Substitutions in a minibinder against a DUF2478 domain-containing protein

The target is a DUF2478 domain-containing protein from Ignavibacteriota.

Target sequence: MNKIKIVTGKIKTGKTTRLMRWATSQKNIDGIFQPVIDDKRFVYHIGSRTLKPLETSETENVTSIGKYNFSNQTFAWSQKILSDYAAKNLDWIIVDEIGPLELQGKGLEPVISKLLSERENIHSKILCVVRDSILEKFIEHYGLQNDYEIFELKE

Starting binder: MTEEERAMLERIKARLREMAREVREAAASGDPEAVEEYERNLGDYMIGADLYAENVLDRERKERRRRRQ

Structure prediction before any mutation:
């Protein structure tokens, strides 16, 4: 049974809404979402029901991508949350979203690499949200060939 | 509540009114596919808006309790 589940699709296809609805019906689940609210990206932590801005107008302590600045403090907070999950007996760990930053070793890294590398040693299934456009690179980057399952969200 | 939060809540309110108007206009034009798309977009936006508003309100409640101690 594959531990890695992938929700994929194009931008703005309602994946966050469907995933959040699905998550509310599950027990023993935790993780993070990266909702976009009024064109700004946030990180939402399920377990603490805490929302922090990821996209910021600050110029200090940020990771810059084009014209956007992302808070390193929010990334560090997110990394801390995810780093604790391997030791917990969760049924599901949600990571929404893994994107180009992580493929460059930034953002939520190195915690994503550590978590996925330990997948056979933990009870939890790990649900990763990944855009169609980078799915092949994601699989190759984390060495998941033939070791994942596409997860279909029901309506 | 911070000035940034107040400004964001006002932008969220304005955007919700605009999206509701877009749904009404699509319905009036008799385009069921547009109605379905715009209603989905509004619903998705409302989920994020509710998360933001609840986070602000929860922080305000916690701050009020601390000040009364």
């Amino acid at each position: 049974m594959n531990k890695i589940k992938i929700v994929t699709g194009k931008i703005k296809t309602g994946k966050t809404t469907r995933l959040m609805r699905w998550a509310t019906s599950q027990k023993n689940i935790d993780g993070i979402f990266q909702p976009v609210i009024d064109d700004k990206r946030f990180v939402y932590h399920i377990g603490s029901r805490t929302l922090k801005p990821l996209e910021t107008s600050e110029t200090e302590n940020v990771t810059s991508i084009g014209k956007y600045n992302f808070s390193n403090q929010t990334f560090a907070w997110s990394q801390k949350i995810l780093s604790d999950y391997a030791a917990k007996n969760l049924d599901w760990i949600i990571v929404d979203e893994i994107g180009p930053l992580e493929l460059q070793g930034k953002g939520l890294e190195p915690v994503i690499s550590k978590l996925l590398s330990e997948r056979e040693n933990i009870h939890s299934k790990i649900l990763c949200v990944v855009r169609d456009s980078i799915l092949e690179k994601f699989i190759e980057h984390y060495g998941l060939q033939n070791d994942y399952e596409i997860f279909e969200l029901k309506e | 509540m911070t000035e940034e939060e107040r400004a964001m809540l006002e932008r969220i309110k304005a955007r919700l009114r605009e999206m509701a108007r877009e749904v009404r206009e699509a319905a009036a034009s008799g385009d069921p596919e547009a109605v379905e798309e715009y209603e989905r977009n509004l619903g998705d936006y409302m989920i994020g808006a509710d998360l933001y508003a609840e986070n602000v309100l929860d922080r305000e409640r916690k701050e009020r309790r601390r000040r009364r101690q």

All structures and binding outcomes here are computed predictions, not measurements.

1. The first mutant is p.Met8Lys/p.Ile47His. Met8, on the binder's first helix, packs against target Ile37, Asp38 and Phe42, while Ile47, on the second, rests on target Thr17. It seems from the prediction that this pair is very unfavorable to binding. No reliable complex emerges, and the starting design remains the parent. Both substitutions make a hydrophobic contact polar, and either could be responsible.

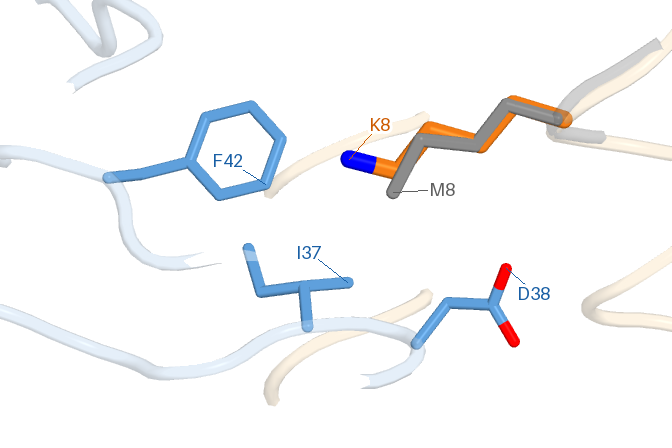
p.Met8Lys laid onto the parent's pose beside target Ile37, Asp38 and Phe42, with the old side chain gray, the new one orange and target residues blue. In every panel, a dashed line is a polar contact in that particular model; a bond that most other predictions lack is treated as absent in the text.

2. In p.Met8Val/p.Tyr52Trp, Met8 changes along with Tyr52, which lies against target Ile37, Phe42 and Leu51. Following these substitutions, the complex shows severely impaired binding in the model. The binder's placement is uncertain. Valine may be too short or tryptophan too bulky for the patch they share.

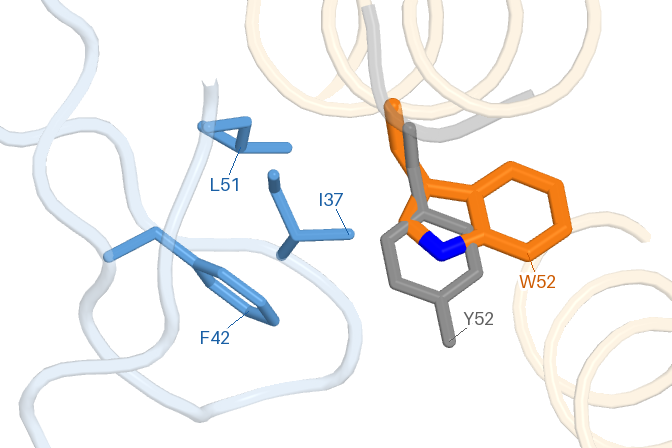
p.Tyr52Trp with target Ile37, Phe42 and Leu51.

3. Next is p.Tyr38Leu/p.Asn55Asp. On the second helix, Tyr38 has no stable target contact and Asn55 touches target Leu51. As far as predicted binding goes, the pair is neutral, and it is not kept. Leu38 stays off the interface and Asp55, similar in shape to asparagine, still meets target Leu51. Binder Ile12 picks up target Ile37, and binder Arg40 and Asp44 reach target Gly14, to no evident benefit.

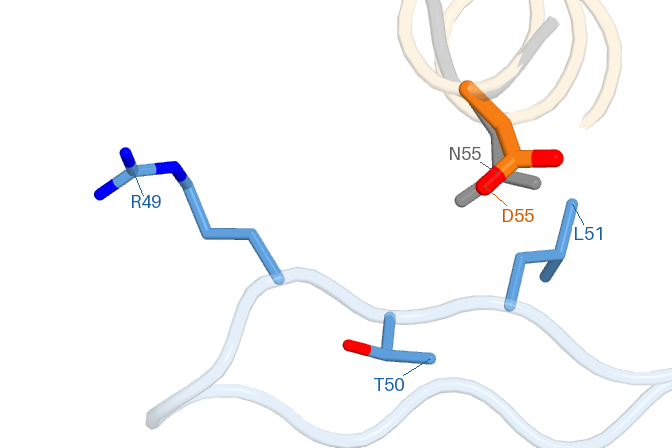
p.Asn55Asp with target Arg49, Thr50 and Leu51.

4. p.Glu37Arg/p.Asn55Tyr replaces the same asparagine on target Leu51, plus a second-helix glutamate with no lasting target contact. Predicted engagement of the target intensifies, and this mutant becomes the parent. Tyr55 covers target Leu51 and Pro53, while Arg37 finds no partner. Binder Asp44 loses its hydrogen bond to target Thr17, and binder Tyr52 leaves target Leu51. An aromatic ring covering more nonpolar surface is the likely explanation, though the charge reversal could contribute.

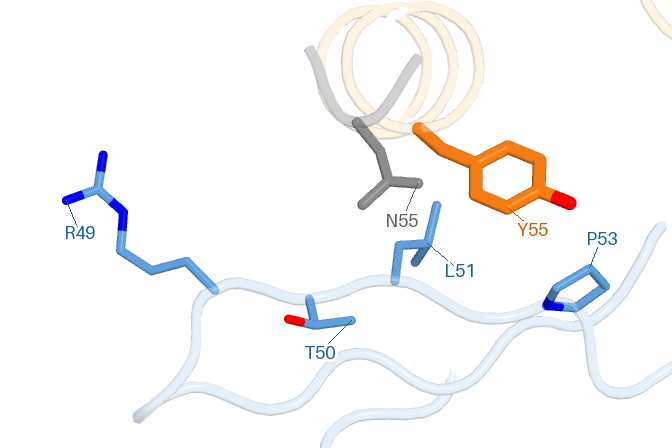
p.Asn55Tyr with target Arg49, Thr50, Leu51 and Pro53.

5. p.Met8Phe/p.Arg11Val alters the first helix, where Met8 sits on target Ile37, Asp38 and Phe42, and Arg11 forms a salt bridge with that Asp38. Applied to this binder, the pair is expected to yield a much looser complex. The model cannot settle on a pose. Valine cannot supply the salt bridge, and a rigid ring may fit poorly where methionine can bend.

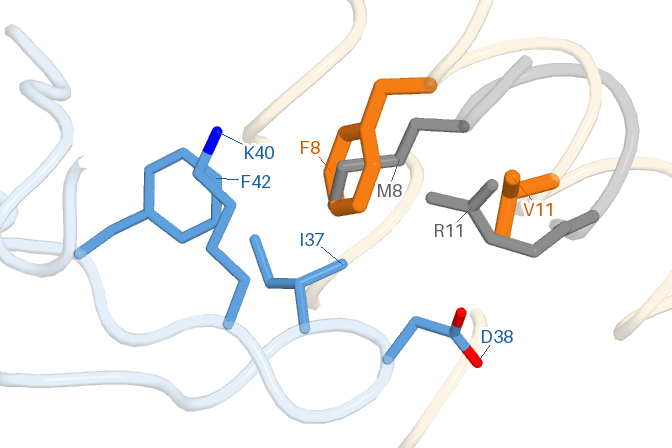
p.Met8Phe/p.Arg11Val with target Ile37, Asp38, Lys40 and Phe42.

6. Now take p.Glu4Trp/p.Asp44Ser/p.Tyr52Ile. Glu4, on the first helix, grazes target Lys40. Asp44, on the second, touches target Thr17 and pairs with target Arg21, and Tyr52 covers target Ile37 and Phe42. The model rates this mutant as likely far looser than the parent, and gives it no dependable pose. Acidic groups and an aromatic ring disappear together, so the blame cannot be divided.

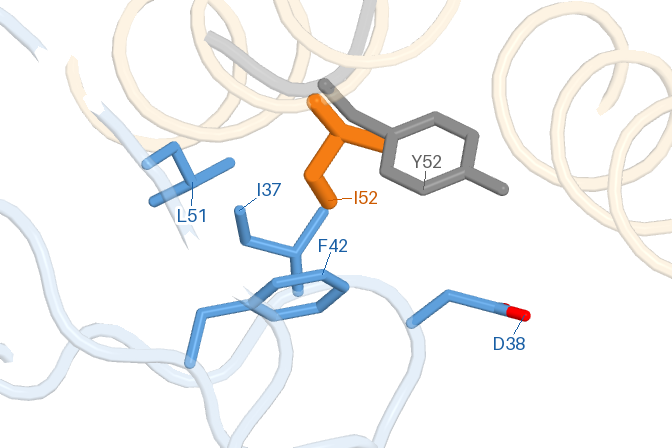
p.Tyr52Ile laid onto the parent's pose beside target Ile37, Asp38, Phe42 and Leu51.

7. p.Asp44Tyr changes only the aspartate that rests on target Thr17 and bridges to target Arg21. It seems that this substitution is strongly unfavorable to predicted binding. No convincing complex forms. This target helix carries both Arg18 and Arg21, so a small acid plausibly suits it much better than a large neutral ring.

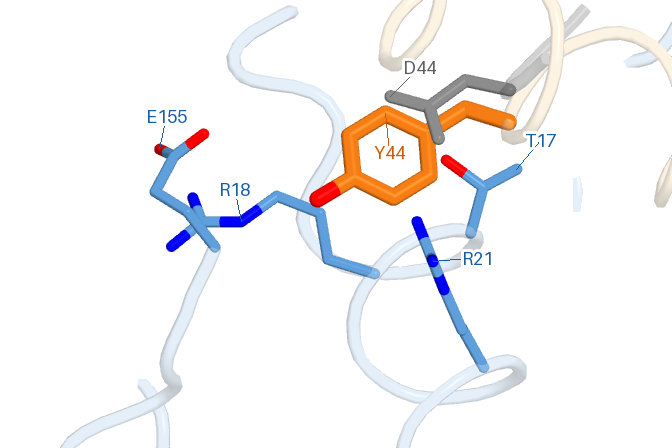
p.Asp44Tyr with target Thr17, Arg18, Arg21 and Glu155.

8. p.Glu4Thr replaces the glutamate that only brushes target Lys40. Following this substitution, the complex shows impaired binding in the prediction, so the parent stays. Thr4 makes no consistent contact. Even a glancing approach between opposite charges may be useful, and threonine is also a poorer helix former.

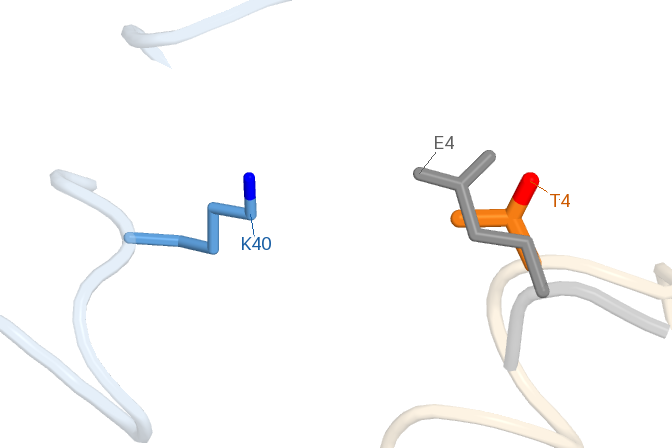
p.Glu4Thr with target Lys40.

9. In p.Ile47Glu/p.Leu51Met, the outgoing Ile47 now leans on target Arg21, and binder Leu51, a turn further along, on target Tyr44. As far as modelled binding goes, the pair is highly detrimental. The binder finds no trustworthy position. A glutamate near an arginine looks attractive on paper, but the cost of burying its charge, or a poor fit of the longer methionine, could outweigh that.

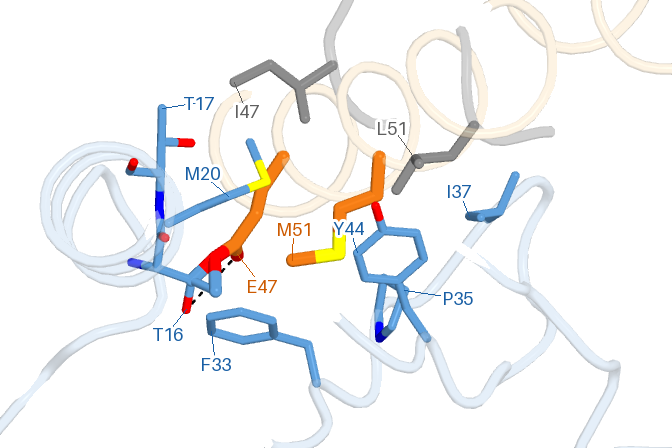
p.Ile47Glu/p.Leu51Met with target Thr17, Met20, Ile37, Tyr44 and their neighbors.

10. p.Gly48Asn/p.Tyr52Ile changes a second-helix glycine that just reaches target Ile37 and the tyrosine on target Ile37 and Phe42. Computed engagement of the target wanes, and the mutant is dropped. The pose shifts: Asn48 skims target Pro35 and Val36, Ile52 holds no steady contact, and binder Met8 comes off target Phe42. Isoleucine probably lacks the ring's reach, and a polar amide may be ill suited to this nonpolar stretch of loop.

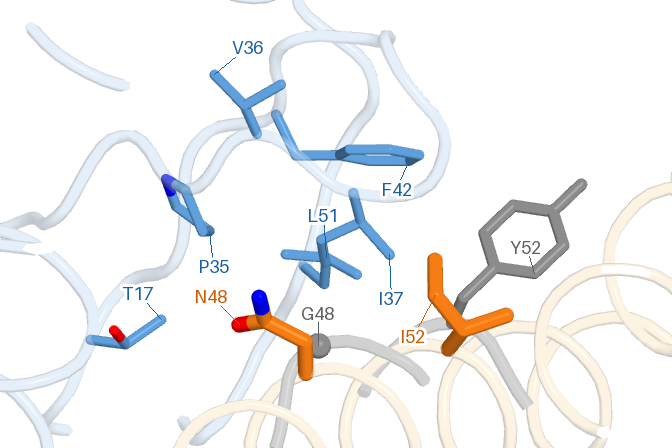
p.Gly48Asn/p.Tyr52Ile with target Pro35, Val36, Ile37 and Phe42 among the residues drawn.

11. p.Ile12Trp enlarges a first-helix residue in light contact with target Ile37 and Asp38. Applied to the parent, it yields a far looser binder by prediction. No pose is well supported. Light contact need not mean spare room, and the indole may crowd the target loop or the binder's own helices.

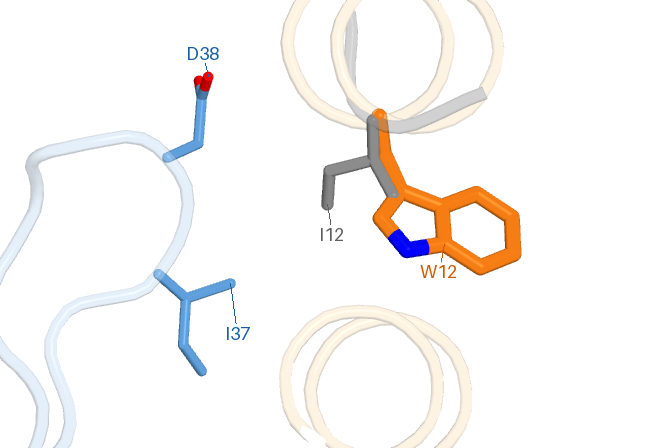
p.Ile12Trp laid onto the parent's pose beside target Ile37 and Asp38.

12. p.Arg11Met/p.Tyr52Ala replaces the arginine paired with target Asp38 and the tyrosine over target Ile37 and Phe42. The computed verdict is that this binder is likely much looser than the parent. Its docking is unresolved. Methionine keeps some length but no charge, and alanine gives up the ring, so either loss could explain the result.

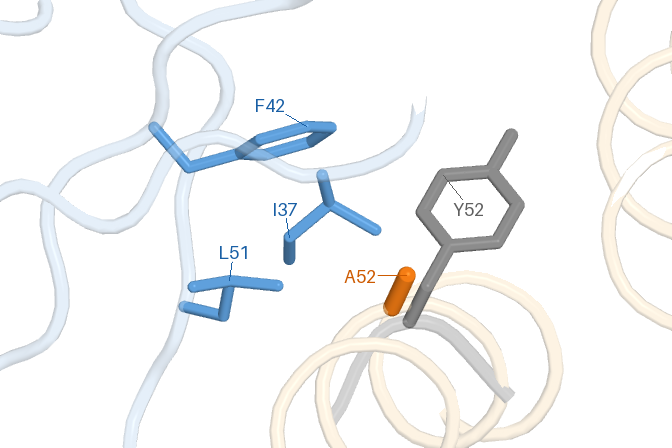
p.Tyr52Ala laid onto the parent's pose beside target Ile37, Phe42 and Leu51.

13. p.Arg11Val now appears alone, at the residue that packs and pairs with target Asp38. It seems, going by the model, that it is very unfavorable to binding. Again there is no credible pose. This substitution could therefore account for mutant 5 without any help from Phe8, and together with mutant 12 it suggests that target Asp38 needs a long, positive partner here.

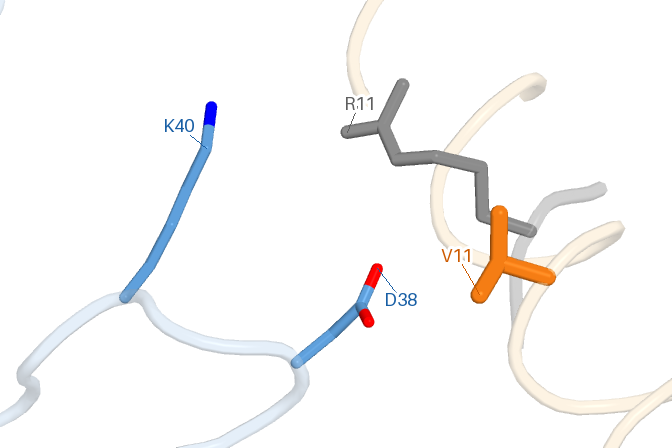
p.Arg11Val with target Asp38 and Lys40.

14. p.Gly43Ala/p.Gly48Leu gives side chains to second-helix glycines that only graze target Arg21 and Ile37, respectively. Following these substitutions, the complex shows improved binding in the model, and both pass into the new parent. Leu48 packs against target Thr17 and Ile37, while Ala43 has no regular contact. Leucine probably fills a nonpolar gap, which the asparagine of mutant 10 did not. Replacing either glycine should also steady the helix, so the credit cannot go to one alone.

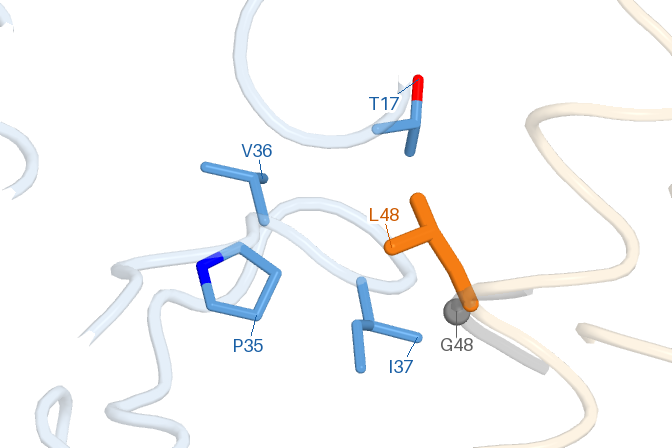
p.Gly48Leu with target Thr17, Pro35, Val36 and Ile37.

15. p.Leu51Phe changes the binder leucine now seated on target Met20 and Tyr44. As far as predicted binding goes, it is severely detrimental. Phe51 touches the same residues, and binder Arg40 comes close to the like-charged target Arg21. The contacts hardly explain so large a drop, though the ring may be too big for the space.

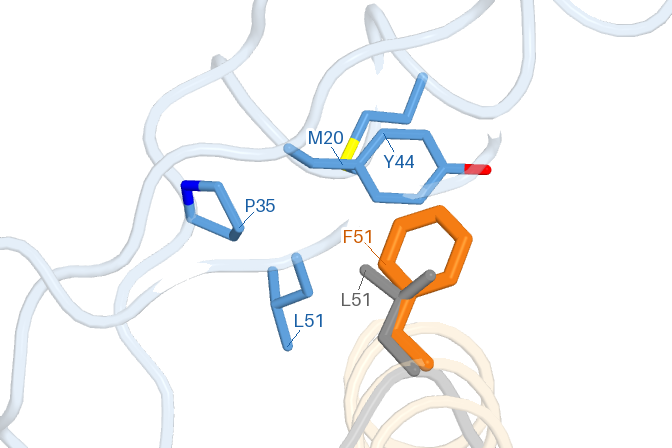
p.Leu51Phe with target Met20, Pro35, Tyr44 and Leu51.

16. p.Met8Arg returns to the methionine on target Ile37, Asp38 and Phe42. Modelled engagement of the target intensifies, making this the parent. Arg8 forms a salt bridge with target Asp38 and packs against it and target Lys40, while binder Tyr55 gains target Phe42. The added bridge apparently outweighs the repulsion from that lysine. The lysine in mutant 1 was also positive, but it lacks arginine's broad hydrogen-bonding head and came with p.Ile47His.

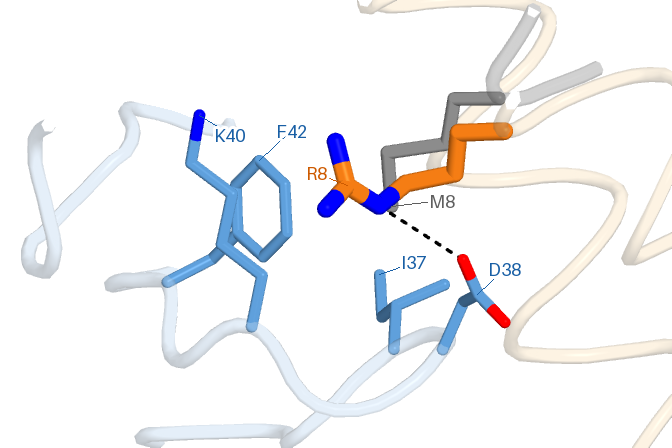
p.Met8Arg with target Ile37, Asp38, Lys40 and Phe42.

17. p.Arg11Val/p.Ile12Phe replaces Arg11, still bridged to target Asp38, and Ile12, which brushes target Ile37 and Asp38. Applied to this parent, the pair yields a much looser predicted binder. No firm pose results. Binder Arg8 apparently does not rescue it, although Phe12 might add crowding of its own, as suspected for tryptophan.

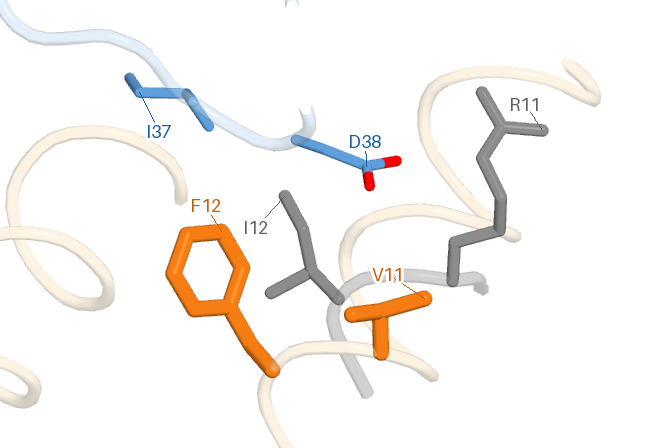
p.Arg11Val/p.Ile12Phe with target Ile37 and Asp38.

18. p.Leu51Val shortens the binder side chain on target Met20 and Tyr44. The model puts this mutant roughly on par with the parent, and it is not carried forward. Val51 keeps target Tyr44 and trades target Met20 for target Leu51. Binder Arg8 now packs against target Ile37 and hydrogen-bonds to its backbone, and binder Arg40 touches target Glu155. The position seems to tolerate shrinking better than growing.

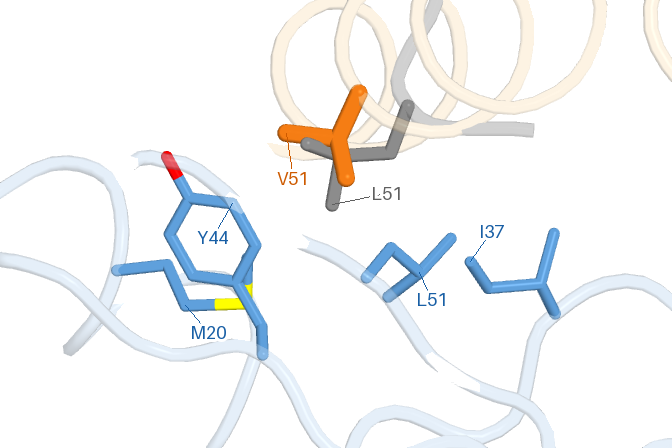
p.Leu51Val with target Met20, Ile37, Tyr44 and Leu51.

19. p.Tyr38Ala/p.Ile47Asn/p.Leu51Val involves the noncontacting Tyr38, an Ile47 that now only skims target Thr17, Met20 and Arg21, and the leucine on target Met20 and Tyr44. It seems that this combination is favorable to predicted binding, and it is kept. Asn47 and binder Ala43 pack against target Arg21, Val51 meets target Met20, Tyr44 and Leu51, and binder Arg8 again reaches target Ile37 and its backbone. Ala38 stays off the interface. Since p.Leu51Val alone is neutral, the gain presumably needs at least one of the others. A small neutral amide may sit beside the arginine more easily than the histidine or glutamate tried earlier, but none of these is tested alone.

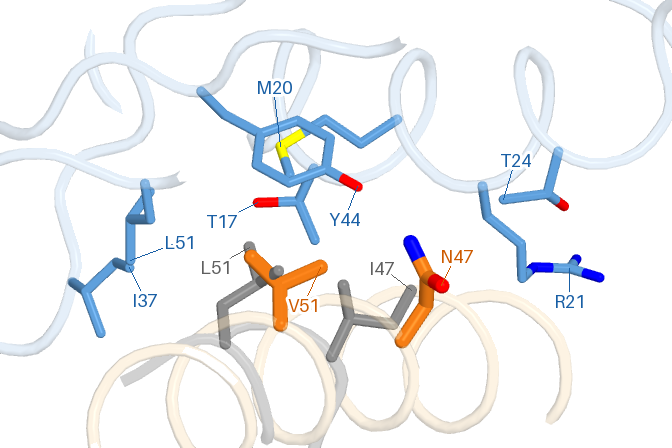
p.Ile47Asn/p.Leu51Val with target Thr17, Met20, Arg21, Tyr44, Leu51 and their neighbors.

Mutant 19 is the best design overall, with a confidently modelled interface and predicted binding far better than at the start. It carries p.Met8Arg/p.Glu37Arg/p.Tyr38Ala/p.Gly43Ala/p.Ile47Asn/p.Gly48Leu/p.Leu51Val/p.Asn55Tyr.

Final binder: MTEEERARLERIKARLREMAREVREAAASGDPEAVERAERNLADYMNLADVYAEYVLDRERKERRRRRQ

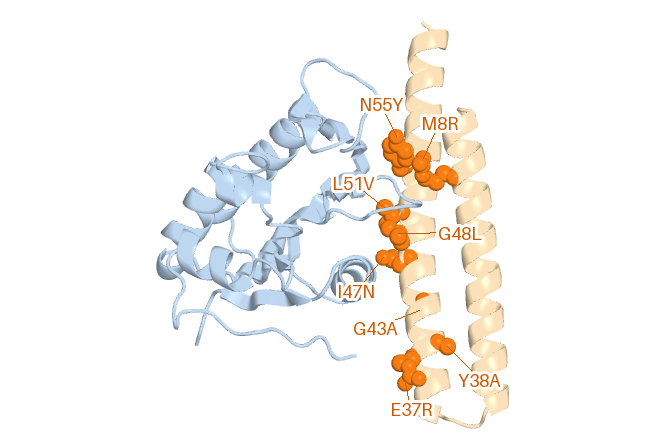
The final complex, with the target pale blue, the binder pale orange and side chains that differ from the start as orange spheres.

The predictions favor a binder that matches charges on both sides of a nonpolar patch. At the target's loop, they favor arginines at binder positions 8 and 11 for target Asp38, and a glutamate at binder position 4 for target Lys40. At the target's helix, they favor binder Asp44 paired with target Arg21, with small neutral Ala43 and Asn47 alongside. Binder Glu54 also bridges to target Arg49, though it is never varied.

In the nonpolar patch, the favored side chains are closely sized. Binder Leu48 lies against target Thr17, Met20, Pro35 and Ile37, and valine or leucine at binder position 51 suits target Met20 and Tyr44. Binder Tyr52 covers target Ile37 and Phe42, and binder Tyr55 extends over target Phe42, Leu51 and Pro53.

The clearest things to avoid, by these predictions, are losing the charge at binder positions 4, 11 or 44 and putting a large ring at 12 or 51. Every replacement of binder Tyr52 also fares worse, though always in company with another substitution.